The target is hydrogenase maturation factor HypA from the PVC group.

Target sequence: MHELGIAETILQRVEAIRVENGAVGIAAVQLQIGDLSGVDVFSLELAFGVATENTRFADTRWEFERIAASVACRACGATTTPDGPFPICMACDSTDVEIVAGRELMIDTVEVASTAD

Starting minibinder: QSVTLHRLDGERWFSVSEPPRRVREGDREVLRVREAYFPVRPDDIEEIARFLRHLGGEEWAEEFRRRAAQ

Computed backbone of the complex, before any changes:
């Protein structure tokens, strides 16, 4: 349910982009989903399947790039990738970290389709 | 930069984006959109702003702080 609402919001934006560019369709959309985003990629893939059924987006290729988490530790200075869902320094186990990658939920690119396609 | 408020299942969601631009990726042309989405509670504003600085620079972070404070 949560991922379905996200998918529908993104579809509305992609449709606006199609119209703004005078395109007849959308060939592909690349999304970036960070490991610390709170969004499950599998669930989001299913949500786009539901949301695009019987629409102009039914044949659109939805590409999901997972973005590994990266945290910069304020205690020890290391930048590491947590092995779980919590942002923790893997060098010293401190929780005093800044997330520098992994929170993404992004539309990265949209490939539009012309009338001749 | 643009920051937009969305309401999704009773939650506040913000998006932050730049104007789309055409780019070439290999032998195809695509639109670079770079539109980021975040669920936001009042306690999260500064944490999200700091992340936006890494993603789109200080301009993204400051615009988000300003819009989210409203």
């Amino acid at each position: 349910m949560h991922e379905l609402g996200i998918a529908e919001t993104i579809l509305q934006r992609v449709e606006a982009i199609r119209v703004e560019n005078g395109a007849v369709g959308i060939a592909a959309v690349q999304l970036q989903i960070g490991d610390l985003s709170g969004v499950d990629v599998f669930s989001l893939e299913l949500a786009f399947g539901v949301a695009t059924e019987n629409t102009r987006f039914a044949d659109t290729r939805w590409e999901f790039e997972r973005i590994a988490a990266s945290v910069a530790c304020r205690a020890c200075g290391a930048t590491t990738t947590p092995d779980g869902p919590f942002p923790i320094c893997m060098a010293c186990d401190s929780t005093d970290v800044e997330i520098v990658a992994g929170r993404e939920l992004m539309i990265d690119t949209v490939e539009v389709a012309s009338t001749a396609d | 930069q643009s920051v937009t408020l969305h309401r999704l299942d009773g939650e506040r969601w913000f998006s932050v984006s730049e104007p789309p631009r055409r780019v070439r990726e290999g032998d195809r042309e695509v639109l670079r959109v770079r539109e980021a989405y975040f669920p936001v509670r009042p306690d999260d504003i500064e944490e999200i702003a700091r992340f936006l600085r890494h993603l789109g620079g200080e301009e993204w972070a400051e615009e988000f702080r300003r819009r989210a404070a409203q």

All structures and outcomes here are model predictions, untested by experiment.

## Trial 1: first strand and a loop

The starting binder, the first parent, takes L to I at position 8 and P to V at position 20. L8 rests on target helix residues G5 and I6, while P20 grazes target R13. The pair is predicted to enhance affinity and is carried forward. I8 adds target T9, which may reflect a closer fit against the helix.

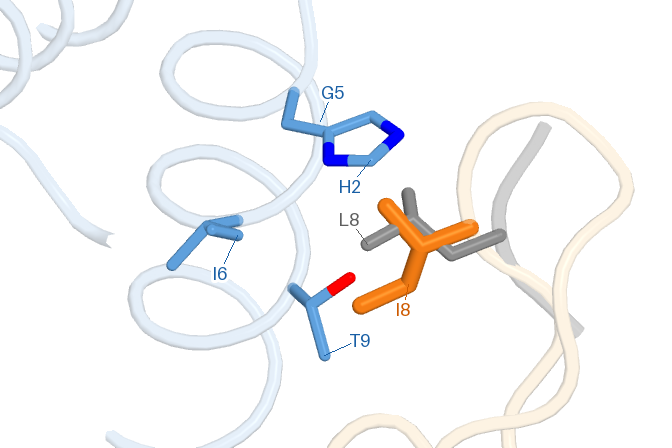
L to I at position 8, with the old side chain gray, the new one orange and target H2, G5, I6 and T9 blue. Only one of the repeated predictions is pictured each time, with dashes for its possible hydrogen bonds; the text goes by what most predictions agree on, which may be fewer bonds.

## Trial 2: strands and helix

The substitutions are R to T at position 22, R to Y at 34 and E to Y at 47. R22 brushes target N21, strand residue R34 touches target M106, and helix residue E47 salt-bridges target R103. I'd call the set a predicted loser for binding. Y34 keeps its contacts, but Y47 forfeits the bridge, a plausible cause.

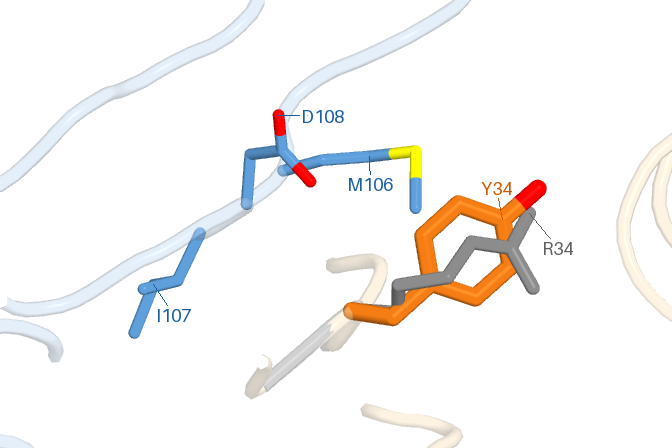
R to Y at position 34, with target M106, I107 and D108.

## Trial 3: fourth and fifth strands

L to F at position 31 joins A to L at 36. L31 touches target N21 and V112, and A36 meets target M106. Introducing both keeps modelled affinity about level, so the parent stays. F31 adds target I17, A23 and V110, and L36 adds target E104, but packing lost by binder V33 and R34 may offset this.

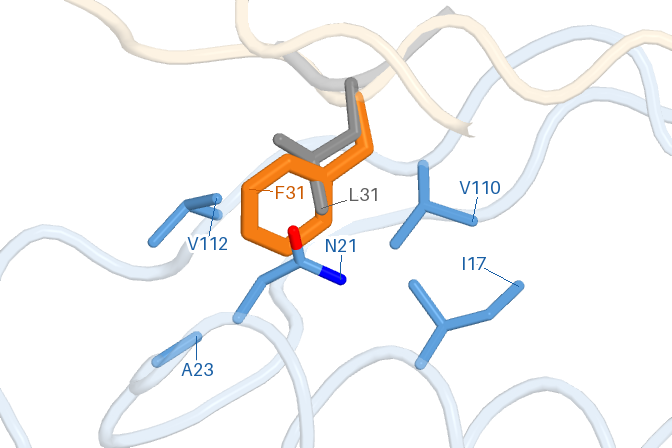
L to F at position 31, with target I17, N21, A23, V110 and V112.

## Trial 4: along the target strand

This trial makes E to D at position 29, E to L at 35 and A to R at 36. E29 pairs with target V112, E35 salt-bridges target R13, and A36 touches target M106. Predicted affinity comes out behind the parent's. Backbone pairing survives, but the R13 bridge goes and binder L55 leaves target M106, perhaps crowded by R36.

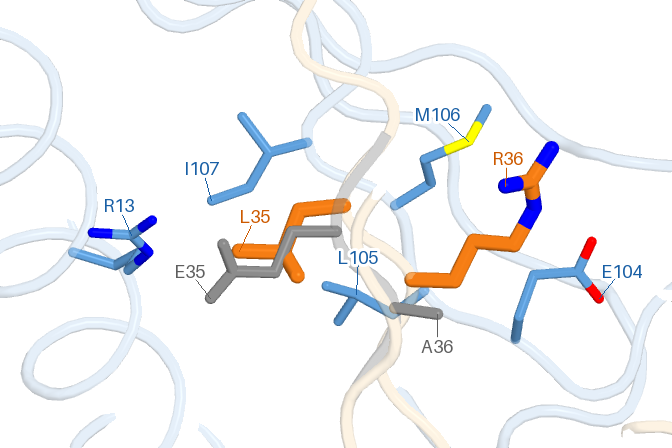
E to L at position 35 and A to R at 36, with target R13 and E104 to I107.

## Trial 5: first and fourth strands

I to K at position 8 accompanies E to V at 29. I8 covers target G5, I6 and T9, and E29 pairs with target V112. Together they are predicted to reduce affinity sharply. V29 keeps its pairing, while K8 trades helix packing for a salt bridge to target E8, apparently a poor exchange.

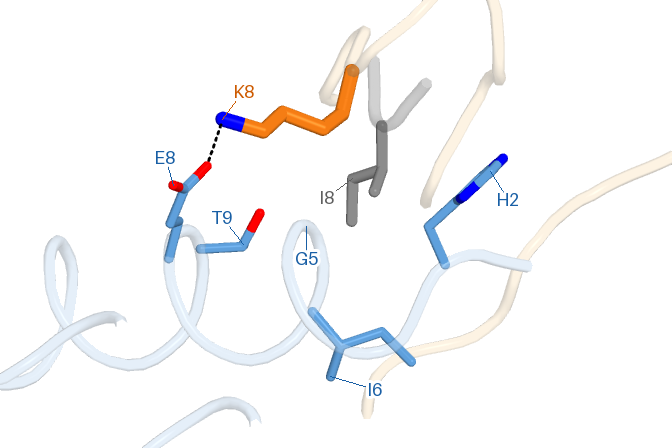
I to K at position 8, with target H2, G5, I6, E8 and T9.

## Trial 6: two hydroxyls

Next come V to T at position 30 and A to S at 36, strand sites touching target T109 and M106 respectively. I'd call this a heavy loser for predicted binding. T30 keeps its contact, whereas S36 only skims target L105 and M106. Hydroxyls can be costly to bury, but the contacts hardly explain so large a drop.

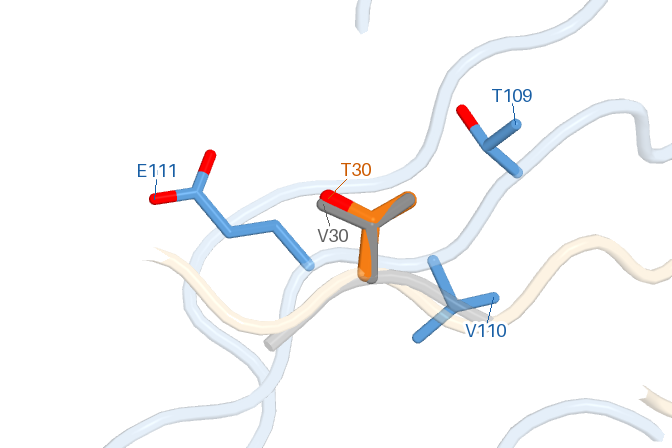
V to T at position 30, with target T109, V110 and E111.

## Trial 7: fourth-strand neighbours

V to Y at position 30 comes with L to S at 31. V30 meets target T109, and L31 lies against target N21 and V112. Introducing them lowers computed affinity. Y30 adds target E111 and S31 hydrogen-bonds to target N21, which probably fails to repay the lost leucine packing.

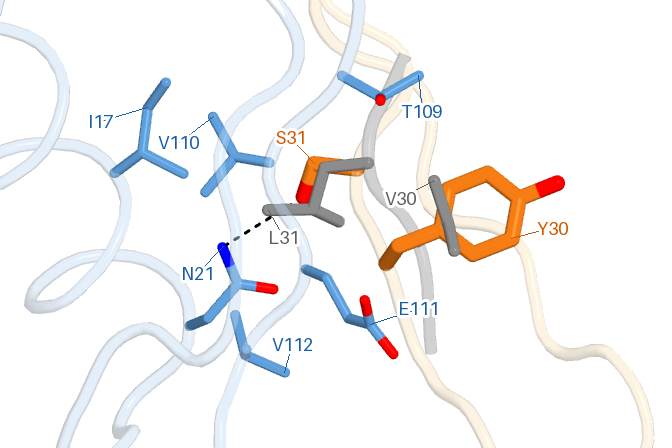
L to S at position 31 and V to Y at 30, with target I17, N21 and T109 to V112.

## Trial 8: two nonpolar strand sites

The binder takes V to L at position 30 and F to V at 38. V30 touches target T109, while F38 scarcely reaches target R103. Predicted affinity comes out ahead, making this the parent. L30 lies against target E111, V38 has no lasting contact, and binder Y37 regains target I10. Leucine's reach may help, though neither substitution is tested alone.

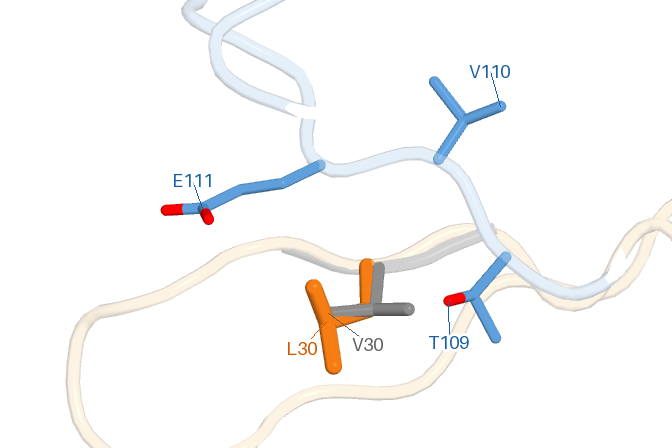
V to L at position 30, with target T109, V110 and E111.

## Trial 9: fourth strand and helix

R to Y at position 32 is paired with F to E at 51. R32 brushes target D108 and T109, and F51 nestles among target I99, V100, A101, R103 and E104. The pair is predicted to reduce affinity greatly. Y32 settles on target T109, but E51 loses all steady contact, suggesting that this patch needs a large nonpolar group.

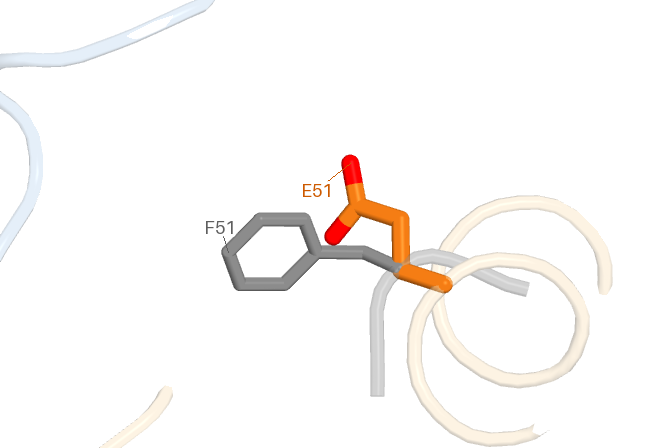
F to E at position 51, with the old binder overlaid on the new pose and no target residue near enough to draw.

## Trial 10: the fourth strand

The substitutions are E to Q at position 29 and L to P at 31, whose backbones bond to target V112 and V110 respectively. I'd call them a major loser for modelled binding. P31 keeps its contacts, but Q29 lets go and binder R34 loses its backbone bonds to target I107 and D108. Proline probably distorts the paired strand.

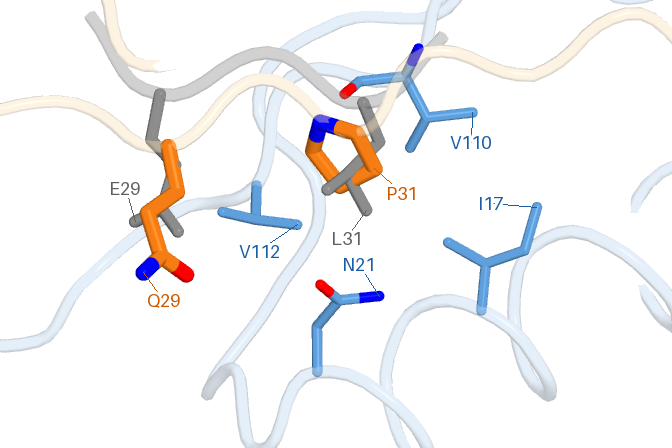
L to P at position 31 and E to Q at 29, with target I17, N21, V110 and V112.

## Trial 11: three phenylalanines

The strands take I to F at position 8, W to F at 13 and L to F at 31. I8 touches target G5, I6 and T9, W13 target I6 and L105, and L31 target N21 and V112. Introducing these lowers expected affinity. F31 spreads as in trial 3, but F8 retains only target G5 and F13 merely grazes target H2. Uncovering target I6 is a likely cost.

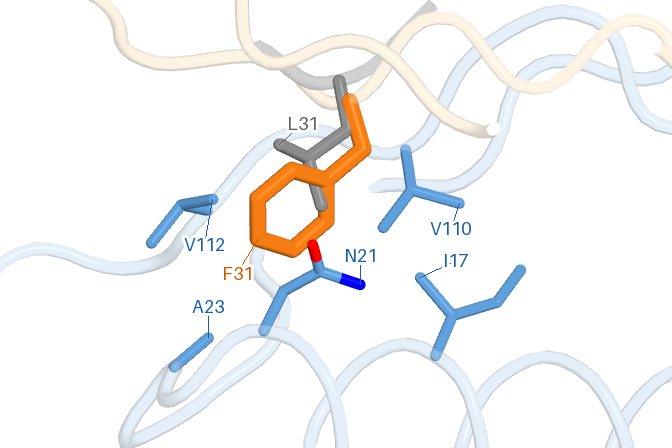
L to F at position 31, with target I17, N21, A23, V110 and V112.

## Trial 12: first and fifth strands

This trial combines S to R at position 2, H to Y at 6 and Y to F at 37. S2 has no stable contact, H6 touches target T9, and Y37 meets target I10, L105 and I107. Computed affinity comes out ahead, and all three enter the parent. R2 salt-bridges target E20, both R2 and F37 reach target R13, and Y6 stays on target T9. The bridge may help, as may removing a hydroxyl from nonpolar surroundings.

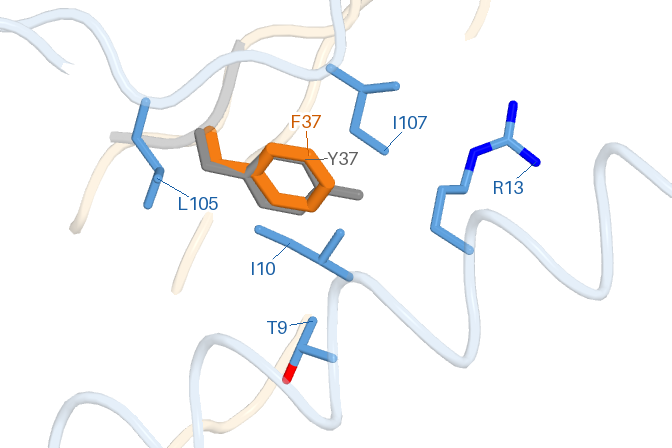
Y to F at position 37, with target T9, I10, R13, L105 and I107.

## Trial 13: fifth strand and helix

R to Q at position 34 joins F to V at 37 and F to W at 51. R34 touches target M106, F37 spans the target's helix and strand, and F51 covers target V100, A101, R103 and E104. The set is predicted to reduce affinity steeply. Q34 loses target M106, W51 loses target V100, and V37's side chain reaches only target I107. Thinner packing probably explains it.

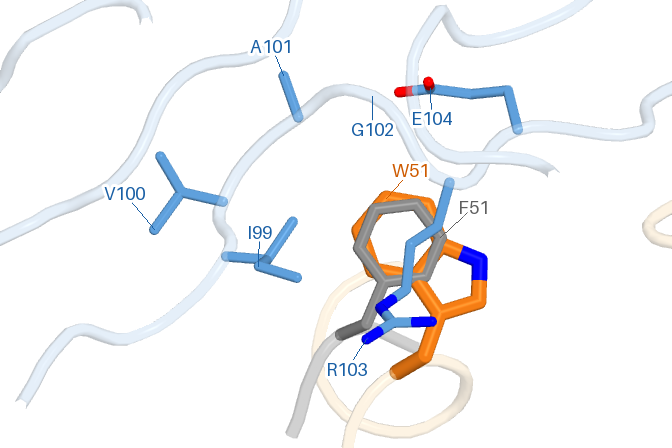
F to W at position 51, with target I99 to E104.

## Trial 14: first and second strands

Y to H at position 6 comes with S to G at 17. Y6 rests on target T9, and S17 skims target R13. I'd call this neutral for predicted binding, and the parent stays. H6 touches target T9 and R13 while G17 makes no steady contact, suggesting that Y6 contributes little to trial 12's gain.

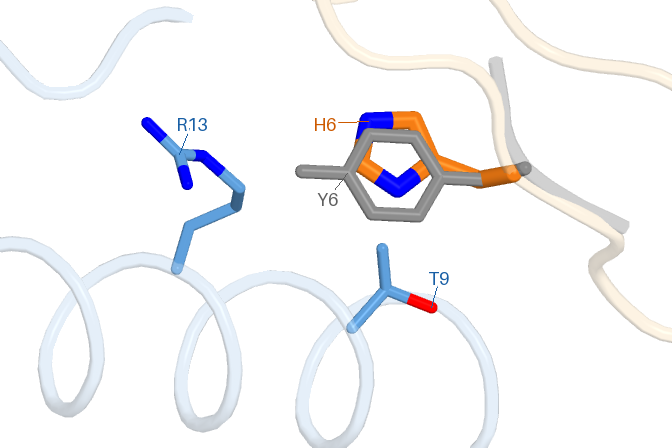
Y to H at position 6, with target T9 and R13.

## Trial 15: facing the target helix

The binder takes R to H at position 2, I to V at 8 and L to F at 31. R2 bridges to target E20, I8 covers target G5, I6 and T9, and L31 meets target N21 and V112. Introducing them lowers modelled affinity substantially. Binder H2 disengages and V8 loses target T9, losses that seem to outweigh F31's broader packing.

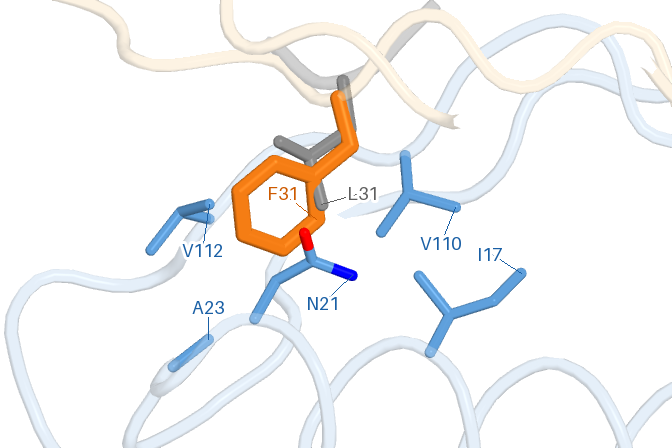
L to F at position 31, with target I17, N21, A23, V110 and V112.

## Trial 16: charges on the strands

R to K at position 2 accompanies E to R at 35. R2 salt-bridges target E20, and E35 does likewise with target R13. Predicted affinity comes out about even, leaving the parent unchanged. K2 keeps its bridge, while R35 lies against target R13 despite their like charges. New hydrogen bonds from binder T4 and Y6 to that arginine may compensate.

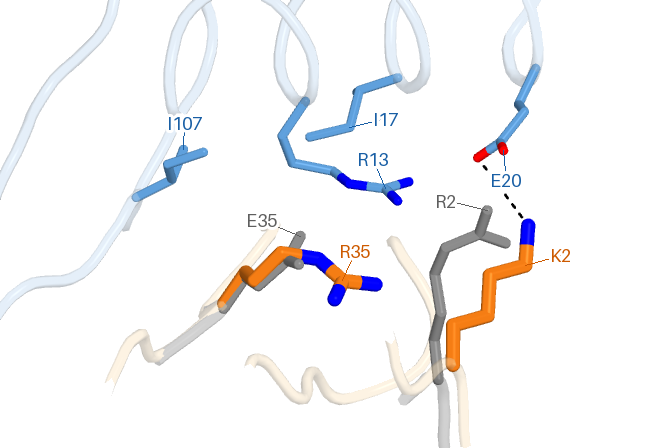
E to R at position 35 and R to K at 2, with target R13, I17, E20 and I107.

## Trial 17: an amide and a proline

The substitutions are E to Q at position 35, which bridges to target R13, and F to P at 51, which covers the target patch from V100 to E104. They are predicted to reduce affinity severely. Q35 still hydrogen-bonds to target R13, but P51 only brushes target V100. The missing aromatic ring, and perhaps strain in the binder helix, are likely causes.

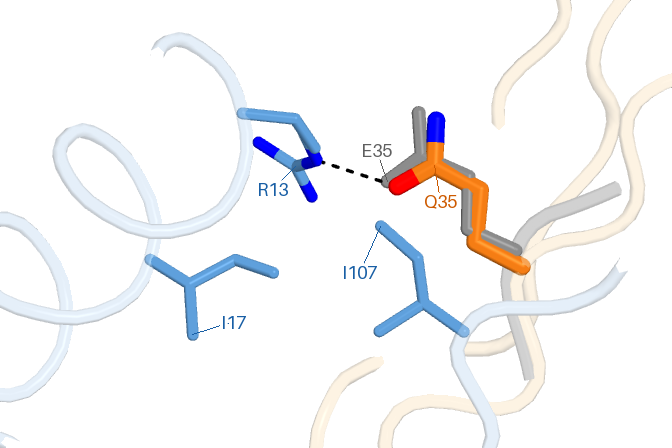
E to Q at position 35, with target R13, I17 and I107.

## Trial 18: a branch and a ring

L to I at position 31 joins E to Y at 47. L31 touches target N21 and V112, and E47 salt-bridges target R103. I'd call the pair a loser for computed binding. I31 adds target I17, but Y47 has no steady partner and binder R2 loses target E20. As in trial 2, lost charge pairing may be responsible.

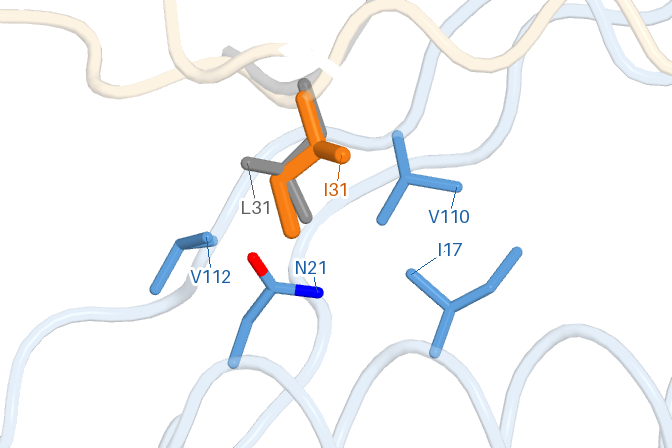
L to I at position 31, with target I17, N21, V110 and V112.

## Trial 19: two valines and an aspartate

This trial makes E to V at position 35, R to D at 50 and F to V at 51. E35 bridges to target R13, helix residue R50 touches target E98 near target R74, and F51 covers the patch around target A101. Predicted affinity comes out far behind. V35 loses the bridge, D50 faces like-charged target E98, and V51 retains only target R103. Each could contribute.

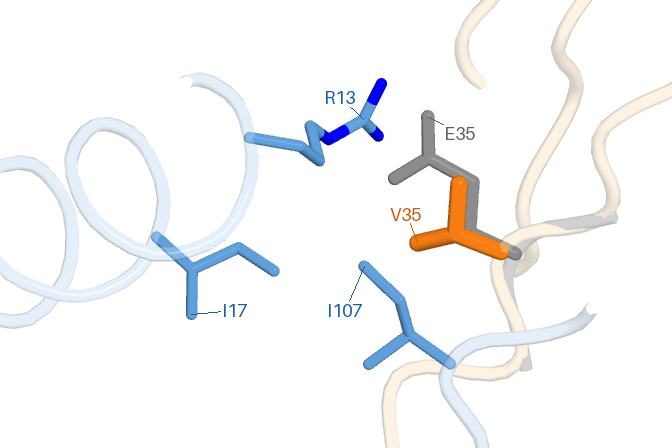
E to V at position 35, with target R13, I17 and I107.

## What the predictions favor

The best design comes from trial 12 and also carries the substitutions of trials 1 and 8. It is predicted to bind far better than the start, with a confidently modelled interface.

Final sequence: QRVTLYRIDGERWFSVSEPVRRVREGDRELLRVREAFVPVRPDDIEEIARFLRHLGGEEWAEEFRRRAAQ

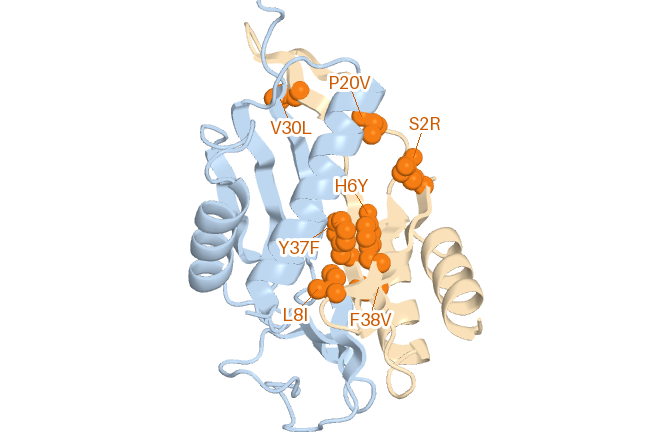
The final complex, with the target pale blue, the binder pale orange and side chains that differ from the start as orange spheres.

The predictions favor a binder whose backbone, from position 29 to 37, pairs with the target strand from L105 to V112. Nonpolar side chains surround that pairing: binder I8 and W13 on the start of the target helix, L31, V33 and F37 between helix and strand, L30 along the strand, A36 on target M106, and F51 on the patch around target A101. At the edges, they favor a positive residue at binder position 2 for target E20 and an acid at 47 for target R103. Binder positions 6 and 35 appear more tolerant.

Because substitutions come in groups, individual blame remains an inference. Still, the predictions argue against replacing binder F51, putting proline in the paired strand, shrinking 37, placing polar side chains at 31 or 36, or swapping I8 for K, F or V. Extra contacts alone, as binder F31 shows, do not ensure higher predicted affinity.